# Mutating a nanobody against YabP

The target was sporulation protein YabP from a Clostridiales bacterium.

Target sequence: MEQNLNHGLKIEYGQGLTATAVTDVISFNDREVRVALNGGKRLHVFGENLKISGFNKQSGELRLSGFITAIKYLAQSVSAVKKLFK

Starting nanobody: QVQLVESGGGSVQAGGSLRLSCAASGSTDKILQAGWFRQAPGKEREGVAALNLVLGRTYYADSVKGRFTVSLDNAKNTVYLQMNSLKPEDTALYYCAASLTLGSGLLRPSNYDYWGQGTQVTVSA

Predicted structure:
């Protein structure tokens, strides 16, 4: 499996989602997950009873279980957030 | 699919130190959380320290904060618990646990699927 695949997102309503090209999980709780994507873009997932059921940093595959309520793609980089806390 | 073997338990005087090891084998690349739990006779199993392997964060019970440190050696697939300033109240059977799912509540025993057999820690006054 190649490491530089483009980002993809599959959602199965009421069951969870699978995302590709994920480079890191920035934050996680049972209602929100924020992830970094290849190329520095960010994905913010909202839901209920969220759990990470699989994460492979080498392949970039992330699996979430739970009920997905919203998905947002963010233009803002992680570096900008860290500067606010200096 | 995951086997866990603890070691490093023993007897020590209060104020002493011990280092517990938990060697993992099997599908270790799929482990997303790991932790240390303990059970004294007549008490419920309680969380001591845990690792969120996705975010790289550590969690501790209030009773051990500042005294115990949990860590991971990825090359050896081994989780450690460094226990300093031990007290008689730390006497218990210590268990290593792991899960292939990351959820909330990393110190809750019910969130873990794989368990070791335990290693005894006895702290004398």
């Amino acid at each position: 499996m190649e490491q530089n695949l483009n980002h993809g997102l599959k959602i199965e309503y009421g069951q969870g989602l699978t995302a590709t090209a994920v480079t890191d999980v920035i934050s996680f709780n049972d209602r929100e997950v924020r992830v970094a994507l290849n190329g520095g873009k960010r994905l913010h997932v909202f839901g209920e009873n969220l759990k990470i059921s699989g994460f492979n940093k080498q392949s970039g595959e992330l699996r979430l279980s739970g009920f997905i309520t919203a998905i947002k793609y963010l233009a803002q980089s992680v570096s900008a957030v860290k500067k606010l806390f200096k | 699919q995951v086997q866990l073997v603890e070691s490093g338990g023993g007897s020590v005087q209060a104020g002493g130190s011990l280092r517990l090891s938990c060697a993992a084998s099997g599908s270790t690349d799929k482990i997303l959380q790991a932790g240390w739990f303990r059970q004294a006779p007549g008490k419920e199993r309680e969380g001591v320290a845990a690792l969120n392997l996705v975010l790289g964060r550590t969690y501790y019970a209030d009773s051990v904060k500042g005294r115990f440190t949990v860590s991971l050696d990825n090359a050896k697939n081994t989780v450690y618990l460094q226990m300093n300033s031990l007290k008689p109240e730390d006497t218990a059977l210590y268990y290593c646990a792991a899960s292939l799912t990351l959820g909330s509540g990393l110190l809750r025993p019910s969130n873990y699927d794989y368990w070791g057999q335990g290693t005894q820690v006895t702290v004398s006054a």

Every structure and every change in binding described here was predicted by computation, and none was measured.

## L55K and G103D

The starting nanobody served as the first template, the design to beat. Its L55, in CDR2, rested on target V25, while G103, in CDR3, grazed target F28 and K51. The mutant was far less likely to bind, by the model, and could not be placed reliably. Charges may have been costly beside these hydrophobic target residues, V25 and F28.

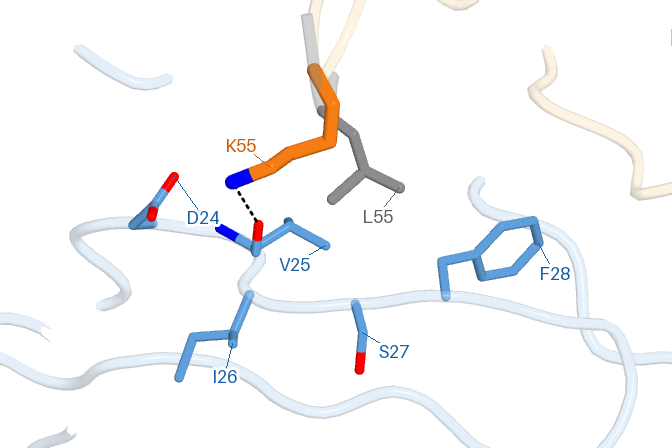
L55K beside target D24 to F28, with the old side chain gray, the new one orange and target residues blue. These views use one predicted model apiece and draw its polar contacts as dashes; the text goes by what most predictions agree on, which may be fewer bonds.

## R57K and L102G

In CDR2, R57 brushed target I26. In CDR3, L102 lay against target F28 and I52, sharing a backbone hydrogen bond with I52. This pair underperformed badly in silico, leaving no dependable complex. Glycine can still form backbone bonds, so lost packing and added flexibility were plausible causes.

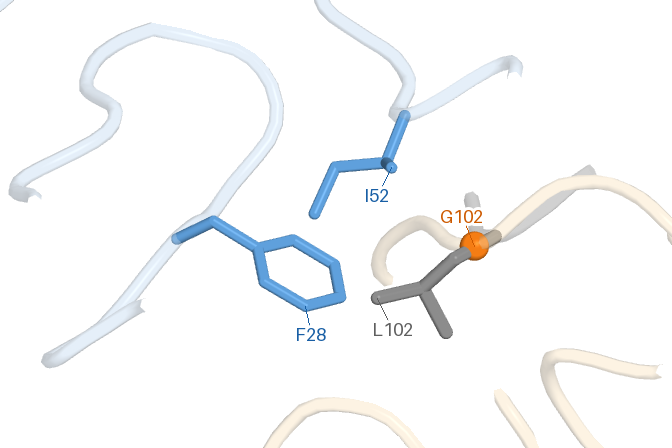
L102G with target F28 and I52.

## V54F and L55Y

V54 of CDR2 sat against target V25, I52 and F55, and its neighbor L55 also met V25. With both made aromatic, the nanobody was expected to be a much weaker binder. Its position was uncertain; perhaps the rings crowded this patch.

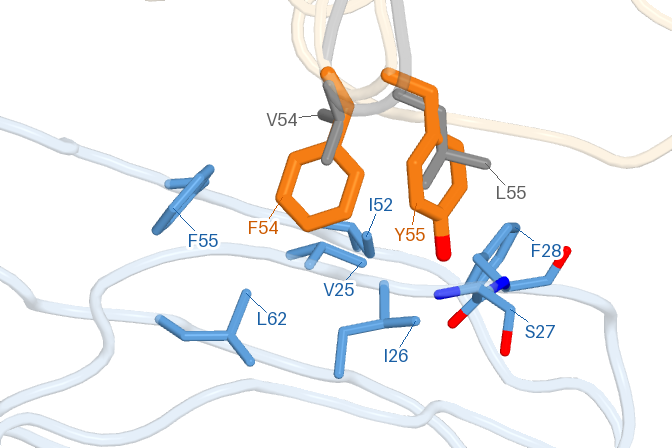
V54F and L55Y overlaid on the template's pose, near target V25, I52 and F55.

## G103L and S104R

Nanobody G103 skimmed target F28 and K51, and S104 skimmed target F28, N29 and D30. By the model, binding became far less likely. No convincing arrangement emerged, possibly because the loop could not accommodate leucine in place of glycine.

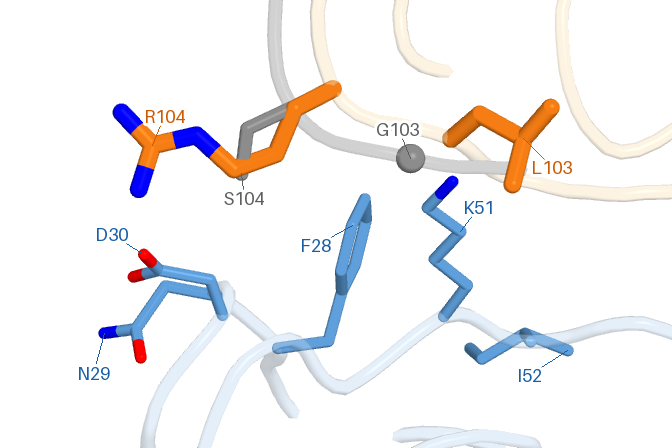
G103L and S104R among target F28, N29, D30 and K51.

## L55M and S104W

Here the mutations replaced L55, on target V25, and S104, at the fringe of target F28, N29 and D30. The mutant outperformed the template in silico and took its place. M55 kept V25 and added target S27, while W104 settled against N29 and D30. Flexible methionine and broad tryptophan probably covered more surface, though their shares could not be separated.

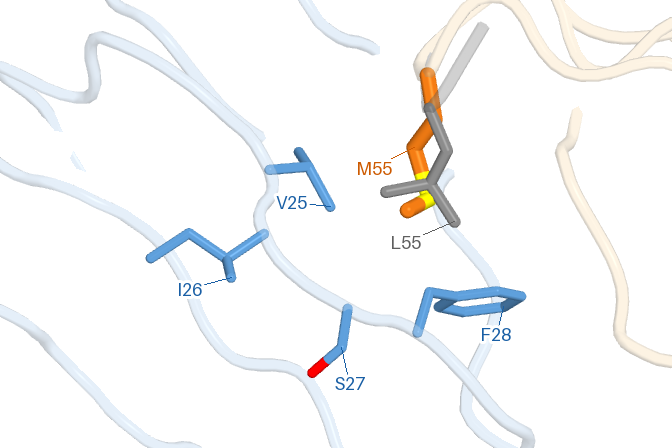
L55M alongside target V25 to F28.

## L32F and L100Q

L32, in CDR1, contacted target I52 and G54, whereas L100, in CDR3, hardly reached target I52 and S53. The mutant performed about equally in silico, so the template stayed. Nanobody F32 and V54 both gained target F55, and Q100 remained peripheral. Those added contacts brought no evident benefit.

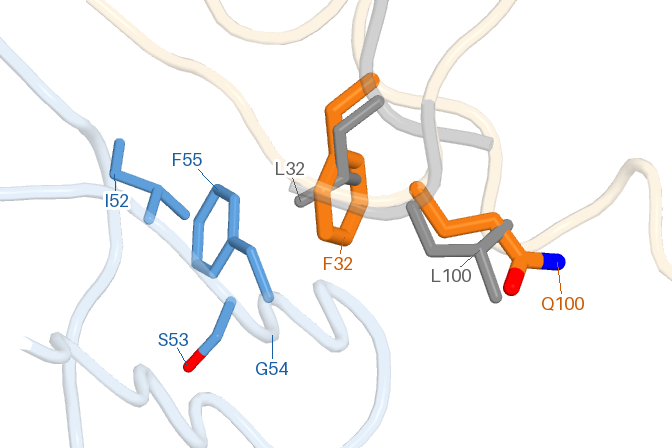
L32F and L100Q along target I52 to F55.

## L102Y and G103R

Nanobody L102 leaned on target F28 and I52, with G103 just touching target F28 and K51. A much weaker binder was expected from these mutations. The model found no trustworthy fit; tyrosine may have been too large, or arginine unwelcome near positively charged K51.

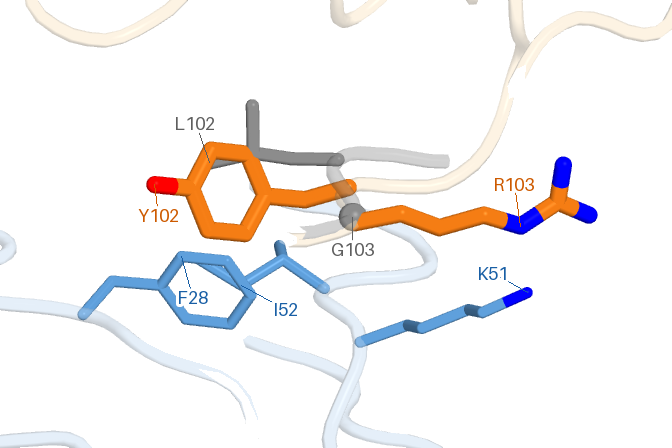
L102Y and G103R overlaid on the template's pose, with target F28, K51 and I52.

## V54M and M55Y

In this template, V54 met target V25 and I52, and M55 met target V25 and S27. The mutant fell far short in silico. Its contacts were unresolved, but the result again hinted that CDR2 had little room for tyrosine at 55.

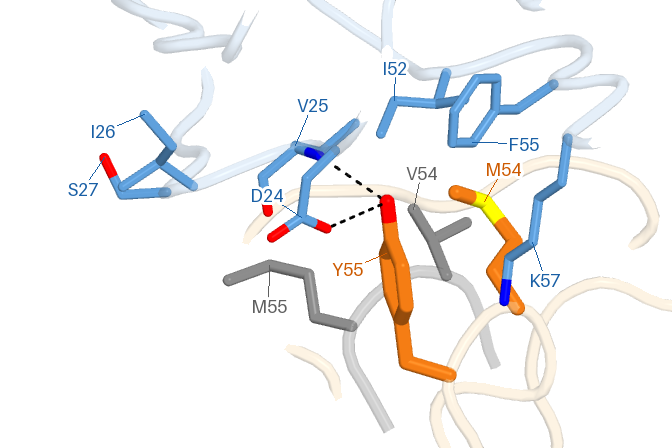
V54M and M55Y near target V25, S27, I52 and F55.

## T101N and L102Y

T101 of CDR3 rested on target S53, next to L102 on target F28 and I52. The model rated this mutant far less likely to bind and gave it no settled position. Suspicion fell on tyrosine at 102, shared with an earlier loss, although asparagine could have contributed.

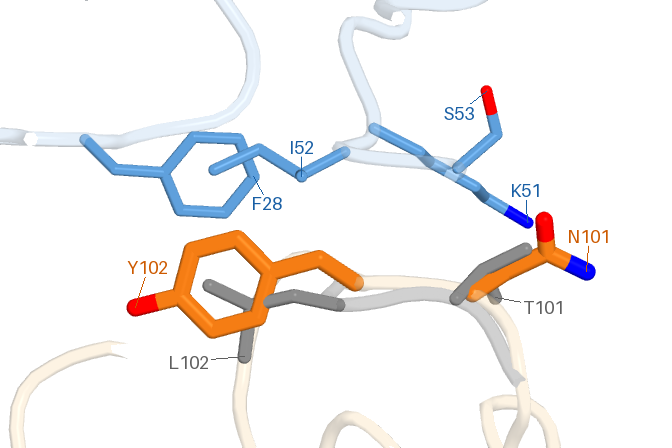
T101N and L102Y overlaid on the template's pose, with target F28 and K51 to S53.

## L100I and L102F

Both mutations preserved hydrophobicity, at L100, which brushed target I52 and S53, and at L102, against target F28 and I52. The mutant underperformed heavily in silico, without a reliable complex. Phenylalanine lacks tyrosine's hydroxyl, so size or shape at 102 seemed a likelier problem than polarity alone.

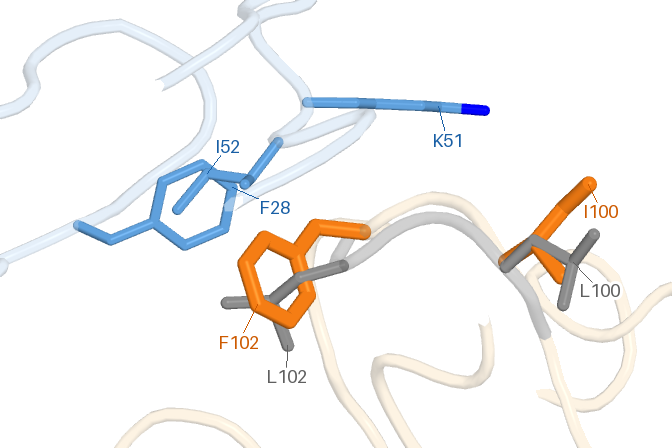
L100I and L102F overlaid on the template's pose, with target F28, K51 and I52.

## V54A and L100F

Nanobody V54, on target V25 and I52, shrank, while L100, at the edge of target I52 and S53, grew. The result was expected to bind much more weakly, and its placement was doubtful. Alanine may have left a gap over the hydrophobic patch.

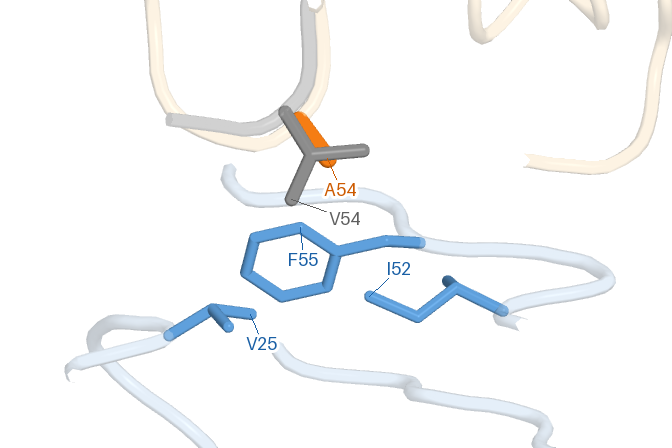
V54A facing target V25, I52 and F55.

## L32F and G103S

Nanobody L32 lay on target I52 and G54, and G103 only grazed target F28 and K51. This mutant was more likely to bind, by the model, and became the template. F32 added target F55, S103 pressed against K51, and nanobody T101 switched from target S53 to K51. Because L32F had changed little alongside L100Q, the small, polar serine seemed the likelier contributor, but it was never tested alone.

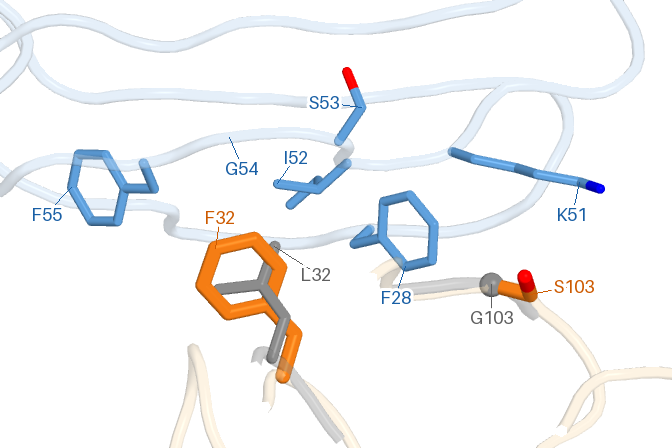
L32F and G103S with target F28 and K51 to F55.

## F32H and L102N

Nanobody F32 covered target I52, G54 and F55, and L102 still held target F28 and I52. In silico, the mutant greatly underperformed. No credible interface remained, plausibly because polar side chains suited these nonpolar surfaces poorly.

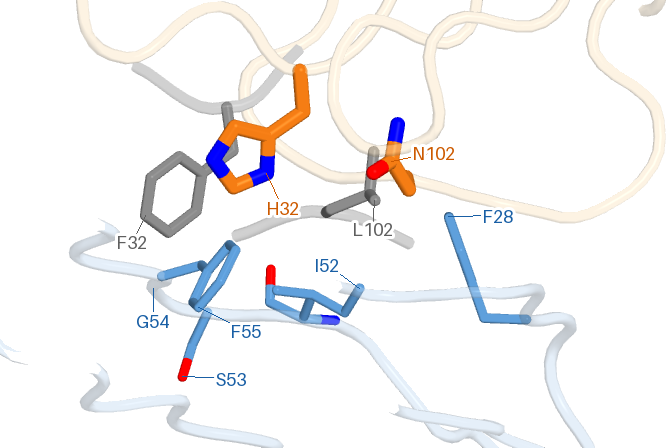
F32H and L102N with target F28 and I52 to F55.

## L100Q and T101I

Nanobody L100 lightly touched target I52 and S53, while T101 now lay against target K51. The mutant was expected to be a stronger binder and was carried forward as the template. Both positions kept their partners, so the contacts did not explain the gain. Isoleucine might have better matched the hydrocarbon stem of K51, with glutamine content in water.

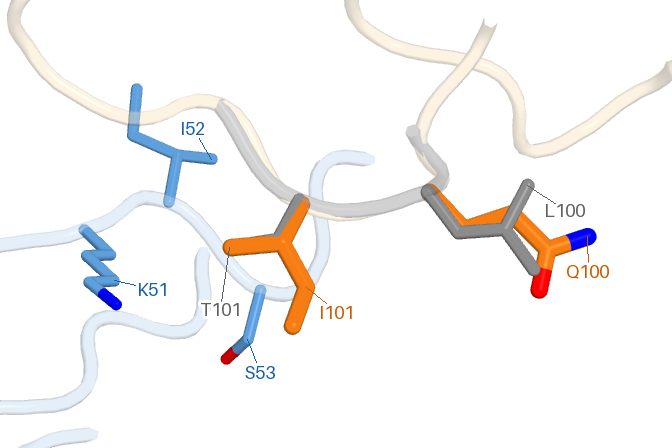
L100Q and T101I beside target K51, I52 and S53.

## V54F and W104V

By now, nanobody V54 contacted target V25 and F55, and W104 spanned target F28, N29 and D30. Binding was far less likely for the mutant, by the model. Yet F54 added target I52, and V104 retained tryptophan's partners. Crowding at 54 or thinner coverage at 104 could have been responsible.

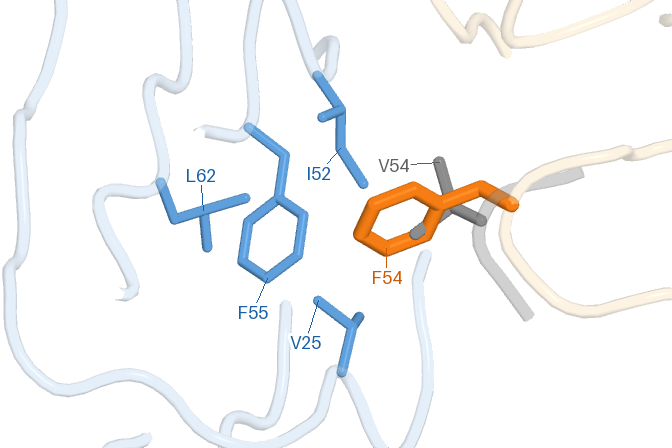
V54F among target V25, I52, F55 and L62.

## F32L and L102F

The template's F32 rested on target G54 and F55, and its L102 on target F28 and I52. This mutant underperformed by a wide margin in silico. L32 lost F55, and both it and nanobody V54 gained I52. F102 preserved leucine's partners and the backbone hydrogen bond. A poorer fit at 102 or the lost aromatic contact at 32 may have mattered.

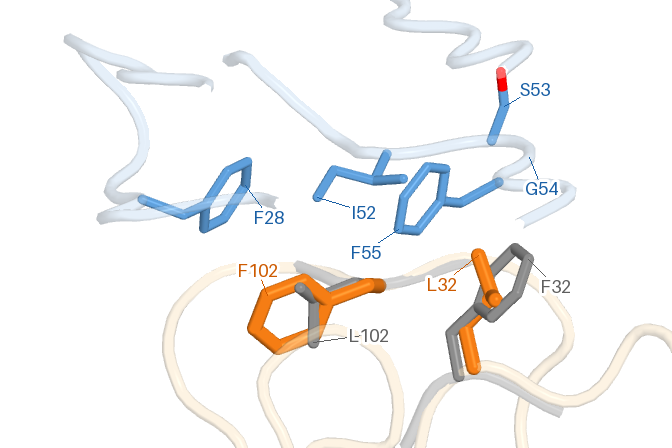
F32L and L102F with target F28 and I52 to F55.

## The design with L32F, L55M, L100Q, T101I, G103S and S104W

The best design overall was: QVQLVESGGGSVQAGGSLRLSCAASGSTDKIFQAGWFRQAPGKEREGVAALNLVMGRTYYADSVKGRFTVSLDNAKNTVYLQMNSLKPEDTALYYCAASQILSWGLLRPSNYDYWGQGTQVTVSA

It was expected to be a far stronger binder than the starting nanobody, and its interface was predicted with confidence.

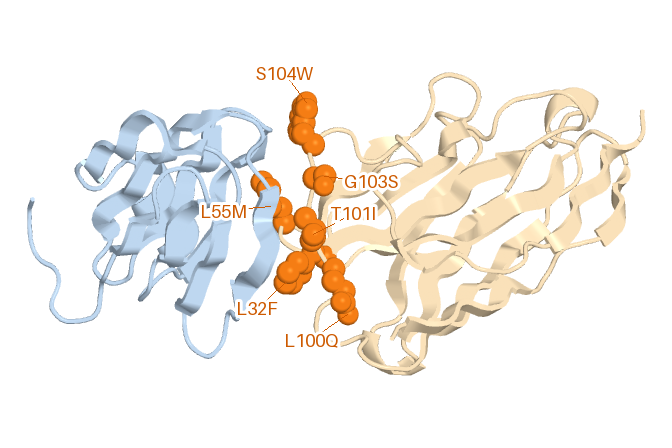
The whole complex, with YabP pale blue, the nanobody pale orange and mutated side chains as orange spheres.

So what did YabP want? The predictions favored a largely hydrophobic surface laid across the target strands carrying V25 to N29 and K51 to F55. In CDR3, they favored leucine at 102, against target F28 and I52 and hydrogen-bonded to the I52 backbone. Around it, they preferred isoleucine at 101 and small serine at 103 on target K51, with broad tryptophan at 104 over target F28, N29 and D30. Compact V54 and flexible M55 of the nanobody covered target V25, and its F32 reached target G54 and F55.

The predictions disfavored mutants carrying glycine, asparagine or an aromatic ring at 102, charged or bulky residues at 103, lysine or tyrosine at 55, arginine or valine at 104, or any tested replacement for V54. Since mutations always came in pairs, these preferences remained inferences. Throughout, side-chain fit appeared to matter more than simply touching additional target residues.